# Substitutions in a minibinder against a phosphotransferase IIA component

The surface this binder covers combines a helical stretch of hydrophobic and positively charged side chains with neighbouring strands and loops. It belongs to the mannitol/fructose-specific IIA component (Ntr-type) of a Spirochaetaceae phosphotransferase system.

Target sequence: MIFTELDESLVRPGMTAENKDDVVDQMLQMLAATGKVGDVAAAREALIANEQRTATGMQHGIAIPHAKTEAVDELLACVAVTTKPIDCSAVDGKPSRIFIMTLSPPDRVGPHIRFLSEIGRILKSRKVRDRVLKAATPAELLQALGGKPA

The 63-residue minibinder meets it mainly through its second and third helices.

Starting sequence: GKEEKRRILKEIQRMLEEAKRNKDYDLLELVWYLTLNVDAEDEEQYQTEQSIIDQILEFLDSQ

In silico complex, binder last:
Amino acid sequence: MIFTELDESLVRPGMTAENKDDVVDQMLQMLAATGKVGDVAAAREALIANEQRTATGMQHGIAIPHAKTEAVDELLACVAVTTKPIDCSAVDGKPSRIFIMTLSPPDRVGPHIRFLSEIGRILKSRKVRDRVLKAATPAELLQALGGKPA
Amino acid sequence: GKEEKRRILKEIQRMLEEAKRNKDYDLLELVWYLTLNVDAEDEEQYQTEQSIIDQILEFLDSQ
Repeated sequence: MIFTELDESLVRPGMTAENKDDVVDQMLQMLAATGKVGDVAAAREALIANEQRTATGMQHGIAIPHAKTEAVDELLACVAVTTKPIDCSAVDGKPSRIFIMTLSPPDRVGPHIRFLSEIGRILKSRKVRDRVLKAATPAELLQALGGKPA
Repeated sequence: GKEEKRRILKEIQRMLEEAKRNKDYDLLELVWYLTLNVDAEDEEQYQTEQSIIDQILEFLDSQ
């Protein structure tokens, strides 16, 4: 998957979640719904393990839960915006509302880093982050990220 | 402050060169992660961050 292949089924504004684990579980279910996640439990374990190695809470209300796992045969990605701020132990000490999840095969790290670099560049823009936070529909969220509405 | 962020960006650039030289994709991912988390305070820092991302993408294209 490349960044331009995000579609309305892979973006979710208005996600109601209690904590980071809840966000991660809901986003993993978004990816599992594609039918392209083989062992969902293994994917979840990989996400937990990667969090222990690399903090996923970033600056500006962004968190990027991600993992390398044999549970997928290609890069899978999704985006969620929560209704309430979630504590992700971010580097700036602020809670997160914009979540990007990726799962990547361990032997194909190029697409993973490329996707993260592209979305990270886009989300550096305060105007983009503001539109992402205001999006009420999947189509609005996709368009804020520079994608095509379905 | 600005001086601290400038020093961090220089260290990230050294890490990028090491990652490219050794084809160390774990280090390359760390470079991306650290670059994303530097909150640029001026145009020079912003352009340095963009250049680091451009170099990551160029390296990936050459592989």

All structures and outcomes here are computed, with none measured experimentally. Each variant is made from the running best, initially the starting design, and compared with it.

## Ile56 to His

Can histidine replace Ile56 in the binder's third helix?

The variant comes out behind in the prediction. Isoleucine only grazes target Ile113 and Ser117, yet histidine leaves the binding pose uncertain. Such light contacts do not explain the loss.

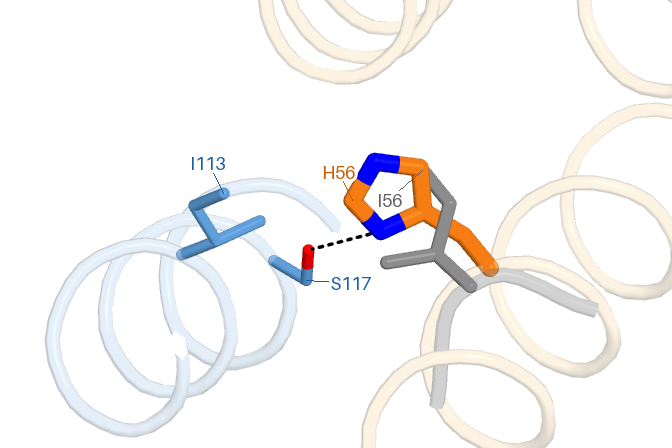
Ile56 to His near target Ile113 and Ser117, with the old side chain gray, the new one orange and target residues blue. In every panel, a dashed line is a polar contact in that particular model; the discussion ignores those that don't recur across predictions.

## Asp61 to Leu

What happens when Asp61, late in the third helix, becomes leucine?

The prediction puts this variant behind. Aspartate forms a salt bridge with target Arg114, which leucine cannot do. No reliable pose emerges, plausibly because that charge pairing is gone.

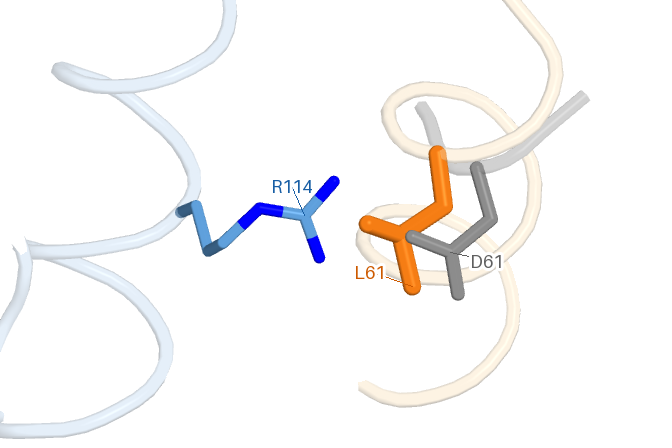
Asp61 to Leu, laid onto the earlier design's pose beside target Arg114.

## Leu28 to Arg

How does arginine fare in place of the second helix's Leu28?

It falls behind in the prediction. Leucine rests against target Ile113, whereas the variant cannot be placed confidently. A long, charged side chain probably suits this hydrophobic spot poorly.

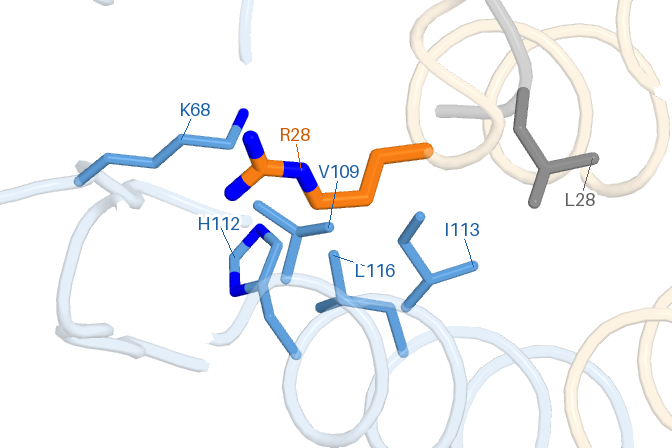
Leu28 to Arg, overlaid on the earlier pose near target Lys68, Val109 and Ile113.

## Ile56 to Tyr

Does tyrosine suit the place of binder Ile56?

This variant also comes out behind. The marginal contacts with target Ile113 and Ser117 give way to an uncertain pose. Since histidine loses too, the position may accommodate polar rings less well than an aliphatic side chain.

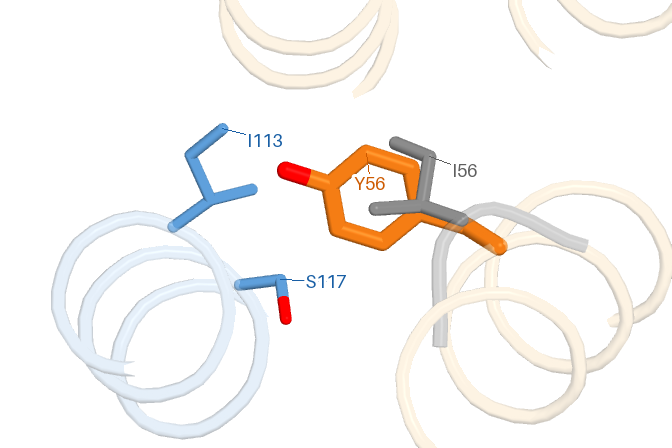
Ile56 to Tyr beside target Ile113 and Ser117.

## Tyr33 to Leu

What follows from changing Tyr33 to Leu in the second helix?

The prediction is about level, and the substitution is not kept. Tyrosine lies against target Thr54 and Met58 and hydrogen-bonds to the backbone of Ala55. Leucine retains only the Met58 contact, suggesting that this hydrophobic packing is the more useful part.

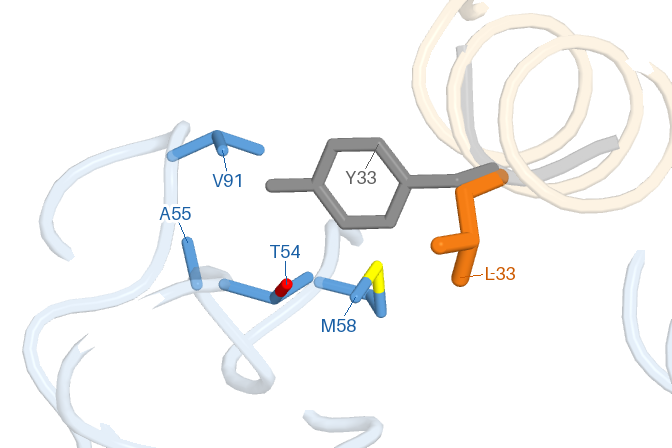
Tyr33 to Leu with target Thr54, Ala55 and Met58.

## Leu60 to Ile

Does changing Leu60 to Ile in the third helix matter?

The two designs finish roughly even, so the running best stands. Leucine touches target Ile113 and Arg114, while isoleucine touches Gly110 and Ile113, apparently trading one packing arrangement for a comparable one.

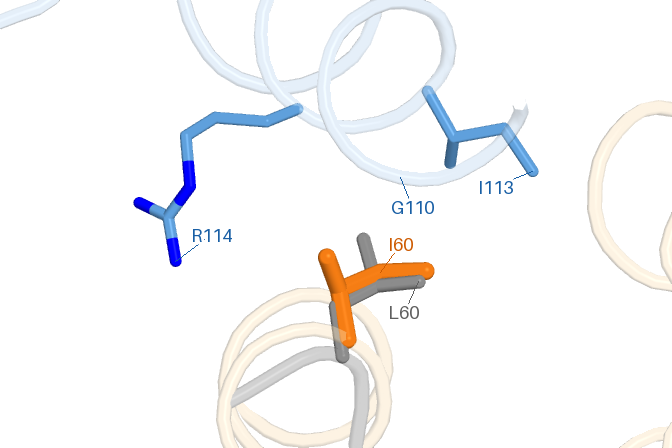
Leu60 to Ile with target Gly110, Ile113 and Arg114.

## Glu29 to Leu and Val38 to Lys

What if Glu29 in the second helix becomes leucine and Val38 in the following loop becomes lysine?

The pair comes out behind, without a dependable pose. Glutamate hydrogen-bonds to target His66, forms a salt bridge with Lys68 and touches Ile113, while the valine's backbone hydrogen-bonds to target Lys124. Leucine cannot supply glutamate's polar contacts, and the new lysine may repel Lys124, so either could be responsible.

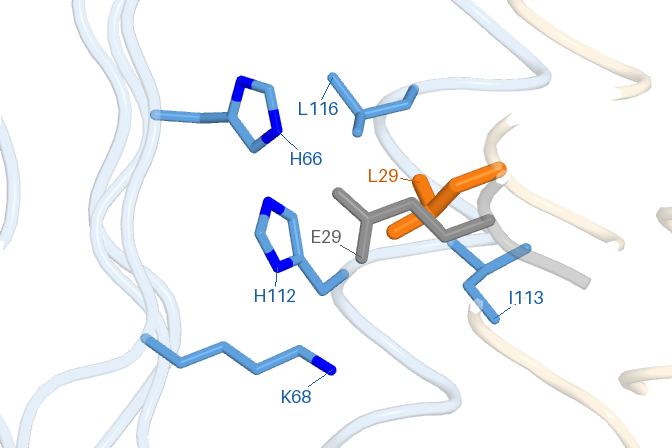
Glu29 to Leu near target His66, Lys68 and Ile113.

## Tyr33 to Leu and Leu57 to Gln

How does Tyr33 to Leu fare alongside Leu57 to Gln in the third helix?

Together they land behind in the prediction, and the pose is unclear. In the running best, the tyrosine contacts the target loop around Met58, and binder Leu57 packs against target Arg114 and Ser117. Because Tyr33 to Leu alone is about neutral, the polar glutamine is the likelier cause.

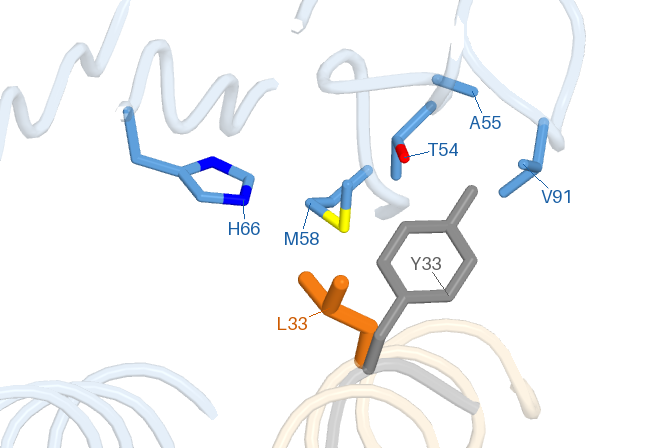
Tyr33 to Leu near target Thr54, Ala55, Met58 and His66.

## Leu57 to Asp

Can aspartate stand in for binder Leu57?

The starting design stays ahead. Leucine's packing against target Arg114 and Ser117 is replaced by no convincing pose. Although arginine is positive, its long stem offers a nonpolar surface, and covering that may matter more here than matching its charge.

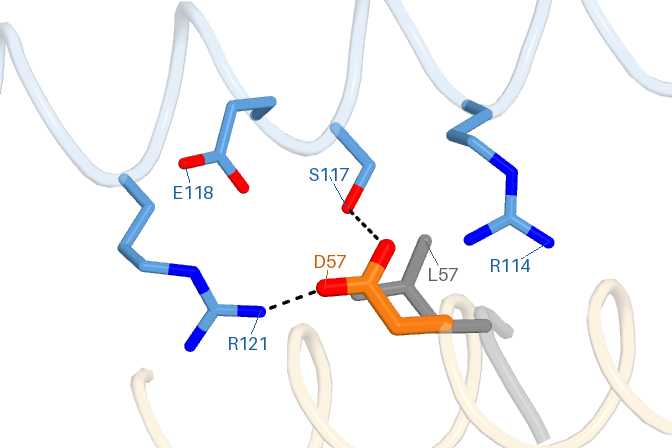
Leu57 to Asp among target Arg114, Ser117, Glu118 and Arg121.

## Leu57 to Ile and Leu60 to Ile

What happens when binder Leu57 and Leu60 both become isoleucine?

This variant comes out ahead in the prediction and becomes the running best. Ile57 keeps the contacts with target Arg114 and Ser117 and adds Glu118, while Ile60 adds target Gly110 to Ile113 and Arg114. Elsewhere, binder Trp32 reaches target His66, and binder Ile53 reaches target Ser117.

Branching nearer the backbone may fit the target helix more closely. Leu60 to Ile alone changes little, which points to position 57 or to the combination.

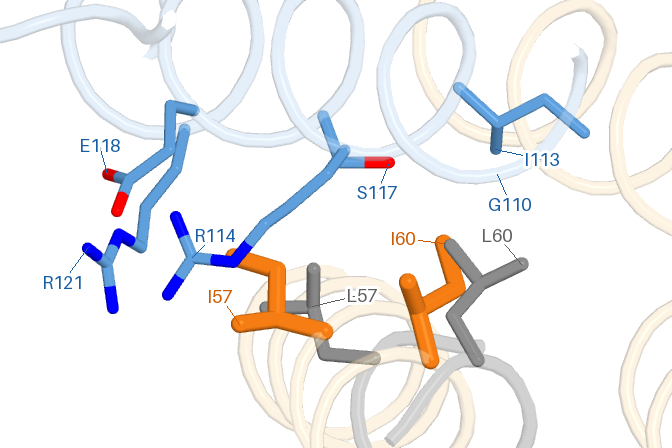
Leu57 to Ile and Leu60 to Ile with target Gly110, Ile113, Arg114, Ser117 and Glu118.

## Tyr25 to Ile and Glu49 to Gln

What comes of pairing Tyr25 to Ile in the second helix with Glu49 to Gln in the third?

The prediction leaves this variant far behind, with no trustworthy pose. Tyrosine covers target Val109 and Ile113, and glutamate forms a salt bridge with target Lys124. Shorter reach and lost charge could both contribute, but their effects cannot be separated.

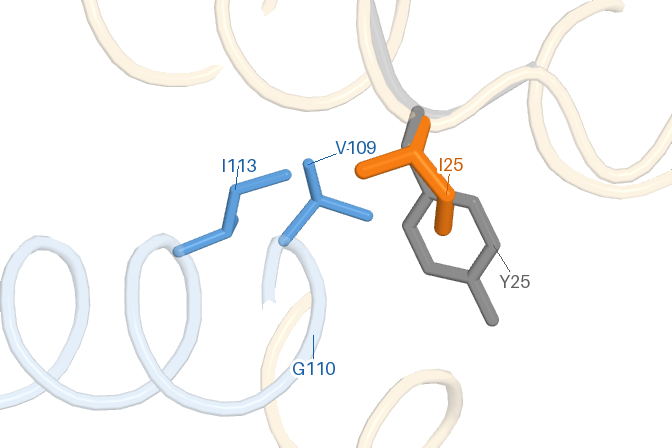
Tyr25 to Ile, laid onto the earlier pose near target Val109, Gly110 and Ile113.

## Gln50 to Met

How does methionine do in place of the third helix's Gln50?

It comes out ahead and is carried forward. Glutamine hydrogen-bonds to target Arg121 in the starting design, but in the running best it merely brushes Arg121 and Lys124. Methionine packs against both, probably because its flexible, nonpolar chain can settle along their stems.

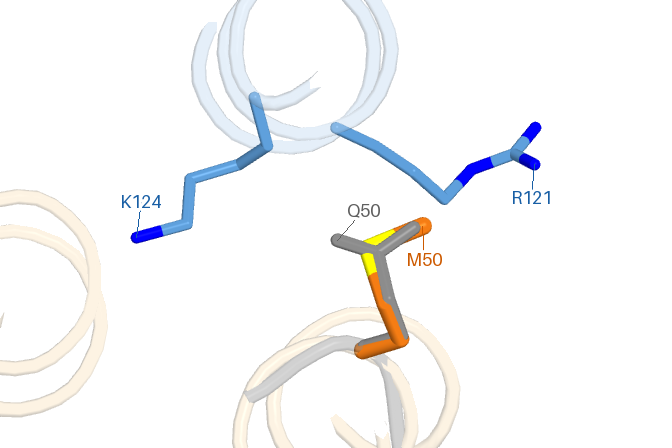
Gln50 to Met beside target Arg121 and Lys124.

## Asp54 to Asn

Is asparagine interchangeable with Asp54 in the third helix?

The variant drops far behind in the prediction. Aspartate makes a salt bridge with target Arg121, and with asparagine the binder's placement is uncertain. The two are close in size, so the negative charge seems to be what matters.

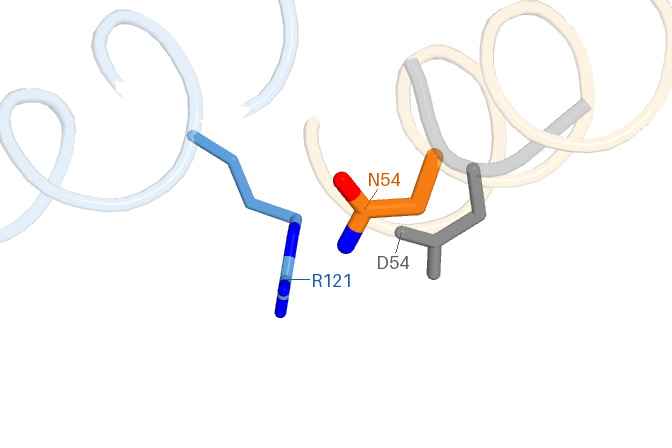
Asp54 to Asn, overlaid on the earlier pose beside target Arg121.

## Tyr46 to Asp and Ile53 to Ala

What if the third helix carries both Tyr46 to Asp and Ile53 to Ala?

The result is far behind, and no reliable pose is found. Tyrosine leans on target Lys124, and isoleucine on target Ser117 and Arg121. Both replacements are smaller and probably give up packing, though neither is tested alone.

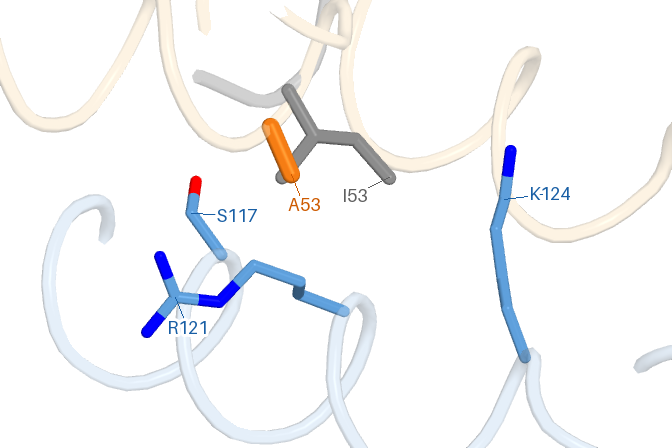
Ile53 to Ala with target Ser117, Arg121 and Lys124.

## Leu36 to Phe

Does phenylalanine fit in place of Leu36 in the second helix?

It comes out far behind in the prediction. Leucine sits among target Met58, Gly120 and Lys124, while the variant has no well-defined pose. The larger, rigid ring may crowd this space between the target's loop and helix.

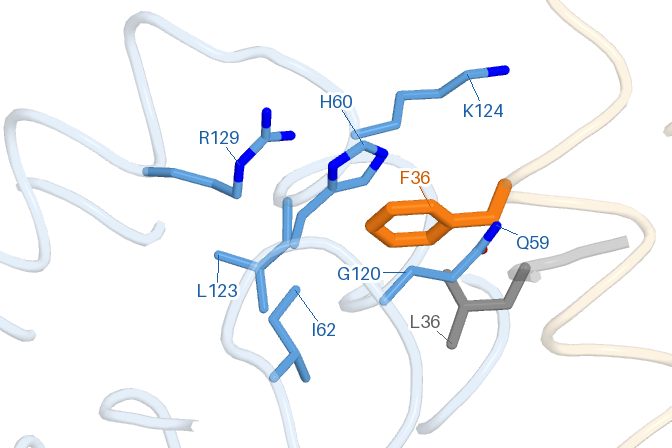
Leu36 to Phe near target Gln59, His60, Gly120 and Lys124.

## Ile53 to Phe

Does phenylalanine fit in place of Ile53 in the third helix?

The prediction puts it far ahead, making it the running best. The ring keeps isoleucine's contacts with target Ser117 and Arg121 and extends to Gly120 and Lys124, plausibly using room left by glycine's lack of a side chain.

The backbones of binder Thr35 and Leu36 gain hydrogen bonds to target Lys124, and binder Asp54 now also packs against target Arg121. These gains appear to outweigh the contacts lost between binder Trp32 and target Ser117, and binder Ile60 and target Ile113.

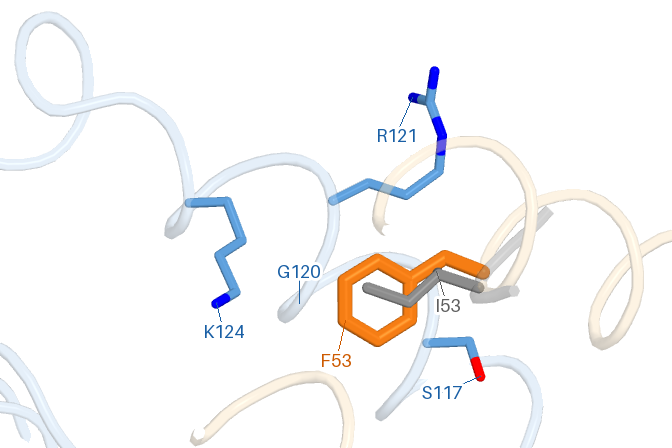
Ile53 to Phe with target Ser117, Gly120, Arg121 and Lys124.

## Tyr25 to Gln and Tyr33 to Val

How does the binder fare with Tyr25 to Gln and Tyr33 to Val together?

It finishes far behind. Position 25 keeps target Val109 but loses Ile113, and position 33 keeps target Met58 but loses Thr54. Binder Asp39 also loses its backbone hydrogen bond to target Gln59, although binder Trp32 regains target Ser117. Thinner packing is a likely cause, but neither substitution can be singled out.

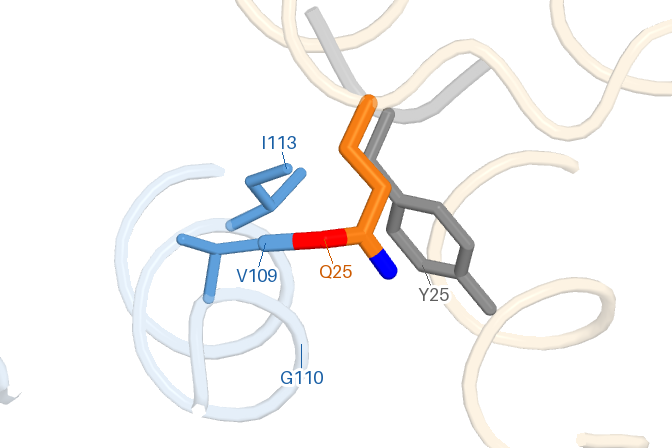
Tyr25 to Gln near target Val109, Gly110 and Ile113.

## Asn37 to Tyr

What happens when Asn37, at the end of the second helix, becomes tyrosine?

This variant comes out far behind in the prediction. Tyrosine still touches target Val91, and its backbone still bonds to target Gln59. However, it lacks asparagine's packing against target Met58 and its hydrogen bond to the Gln59 backbone. Again, binder Asp39 loses its bond to Gln59 while binder Trp32 regains target Ser117. A compact amide seems better matched to this target loop.

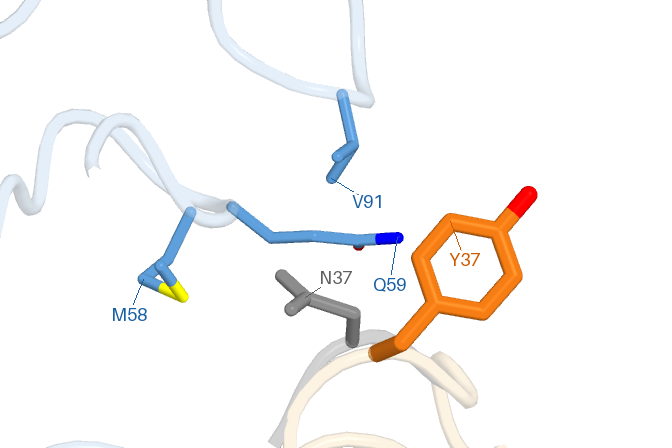
Asn37 to Tyr with target Met58, Gln59 and Val91.

## The overall best and what this target favors

The best design carries Gln50 to Met, Ile53 to Phe, Leu57 to Ile and Leu60 to Ile. It comes out far ahead of the start in the prediction, with a confidently modelled interface.

Final sequence: GKEEKRRILKEIQRMLEEAKRNKDYDLLELVWYLTLNVDAEDEEQYQTEMSIFDQIIEFIDSQ

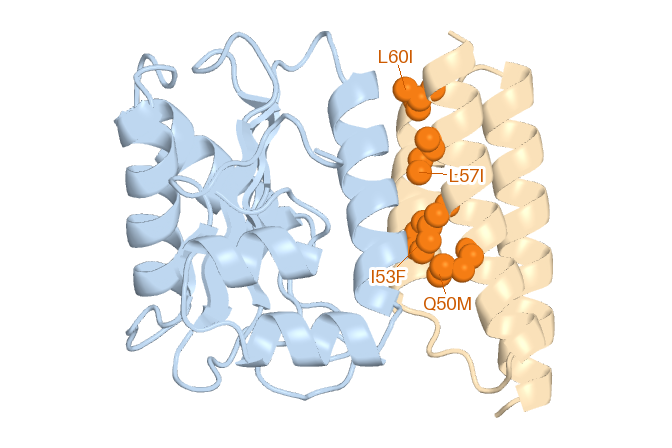
The final complex, with the target pale blue, the binder pale orange and side chains that differ from the start as orange spheres.

Along the binder's third helix, the predictions favor hydrophobic packing against the target's arginine and lysine side chains, through Phe53, Met50 and Ile57, accompanied by Ile60. They also favor acids at binder positions 54 and 61, paired with target Arg121 and Arg114 respectively.

On the binder's second helix, they favor leucine at 28 and 36, asparagine at 37, and tyrosine or leucine at 33. Binder Tyr25 and Tyr46 add packing and Glu29 and Glu49 add salt bridges, though these are varied only alongside other substitutions. Binder Trp32 lies against target Ile64 and Leu116 but is untested.

The predictions argue against neutralizing the acids at 54 and 61, and against arginine at 28, polar side chains at 57, and the rings tried at 36, 37 and 56.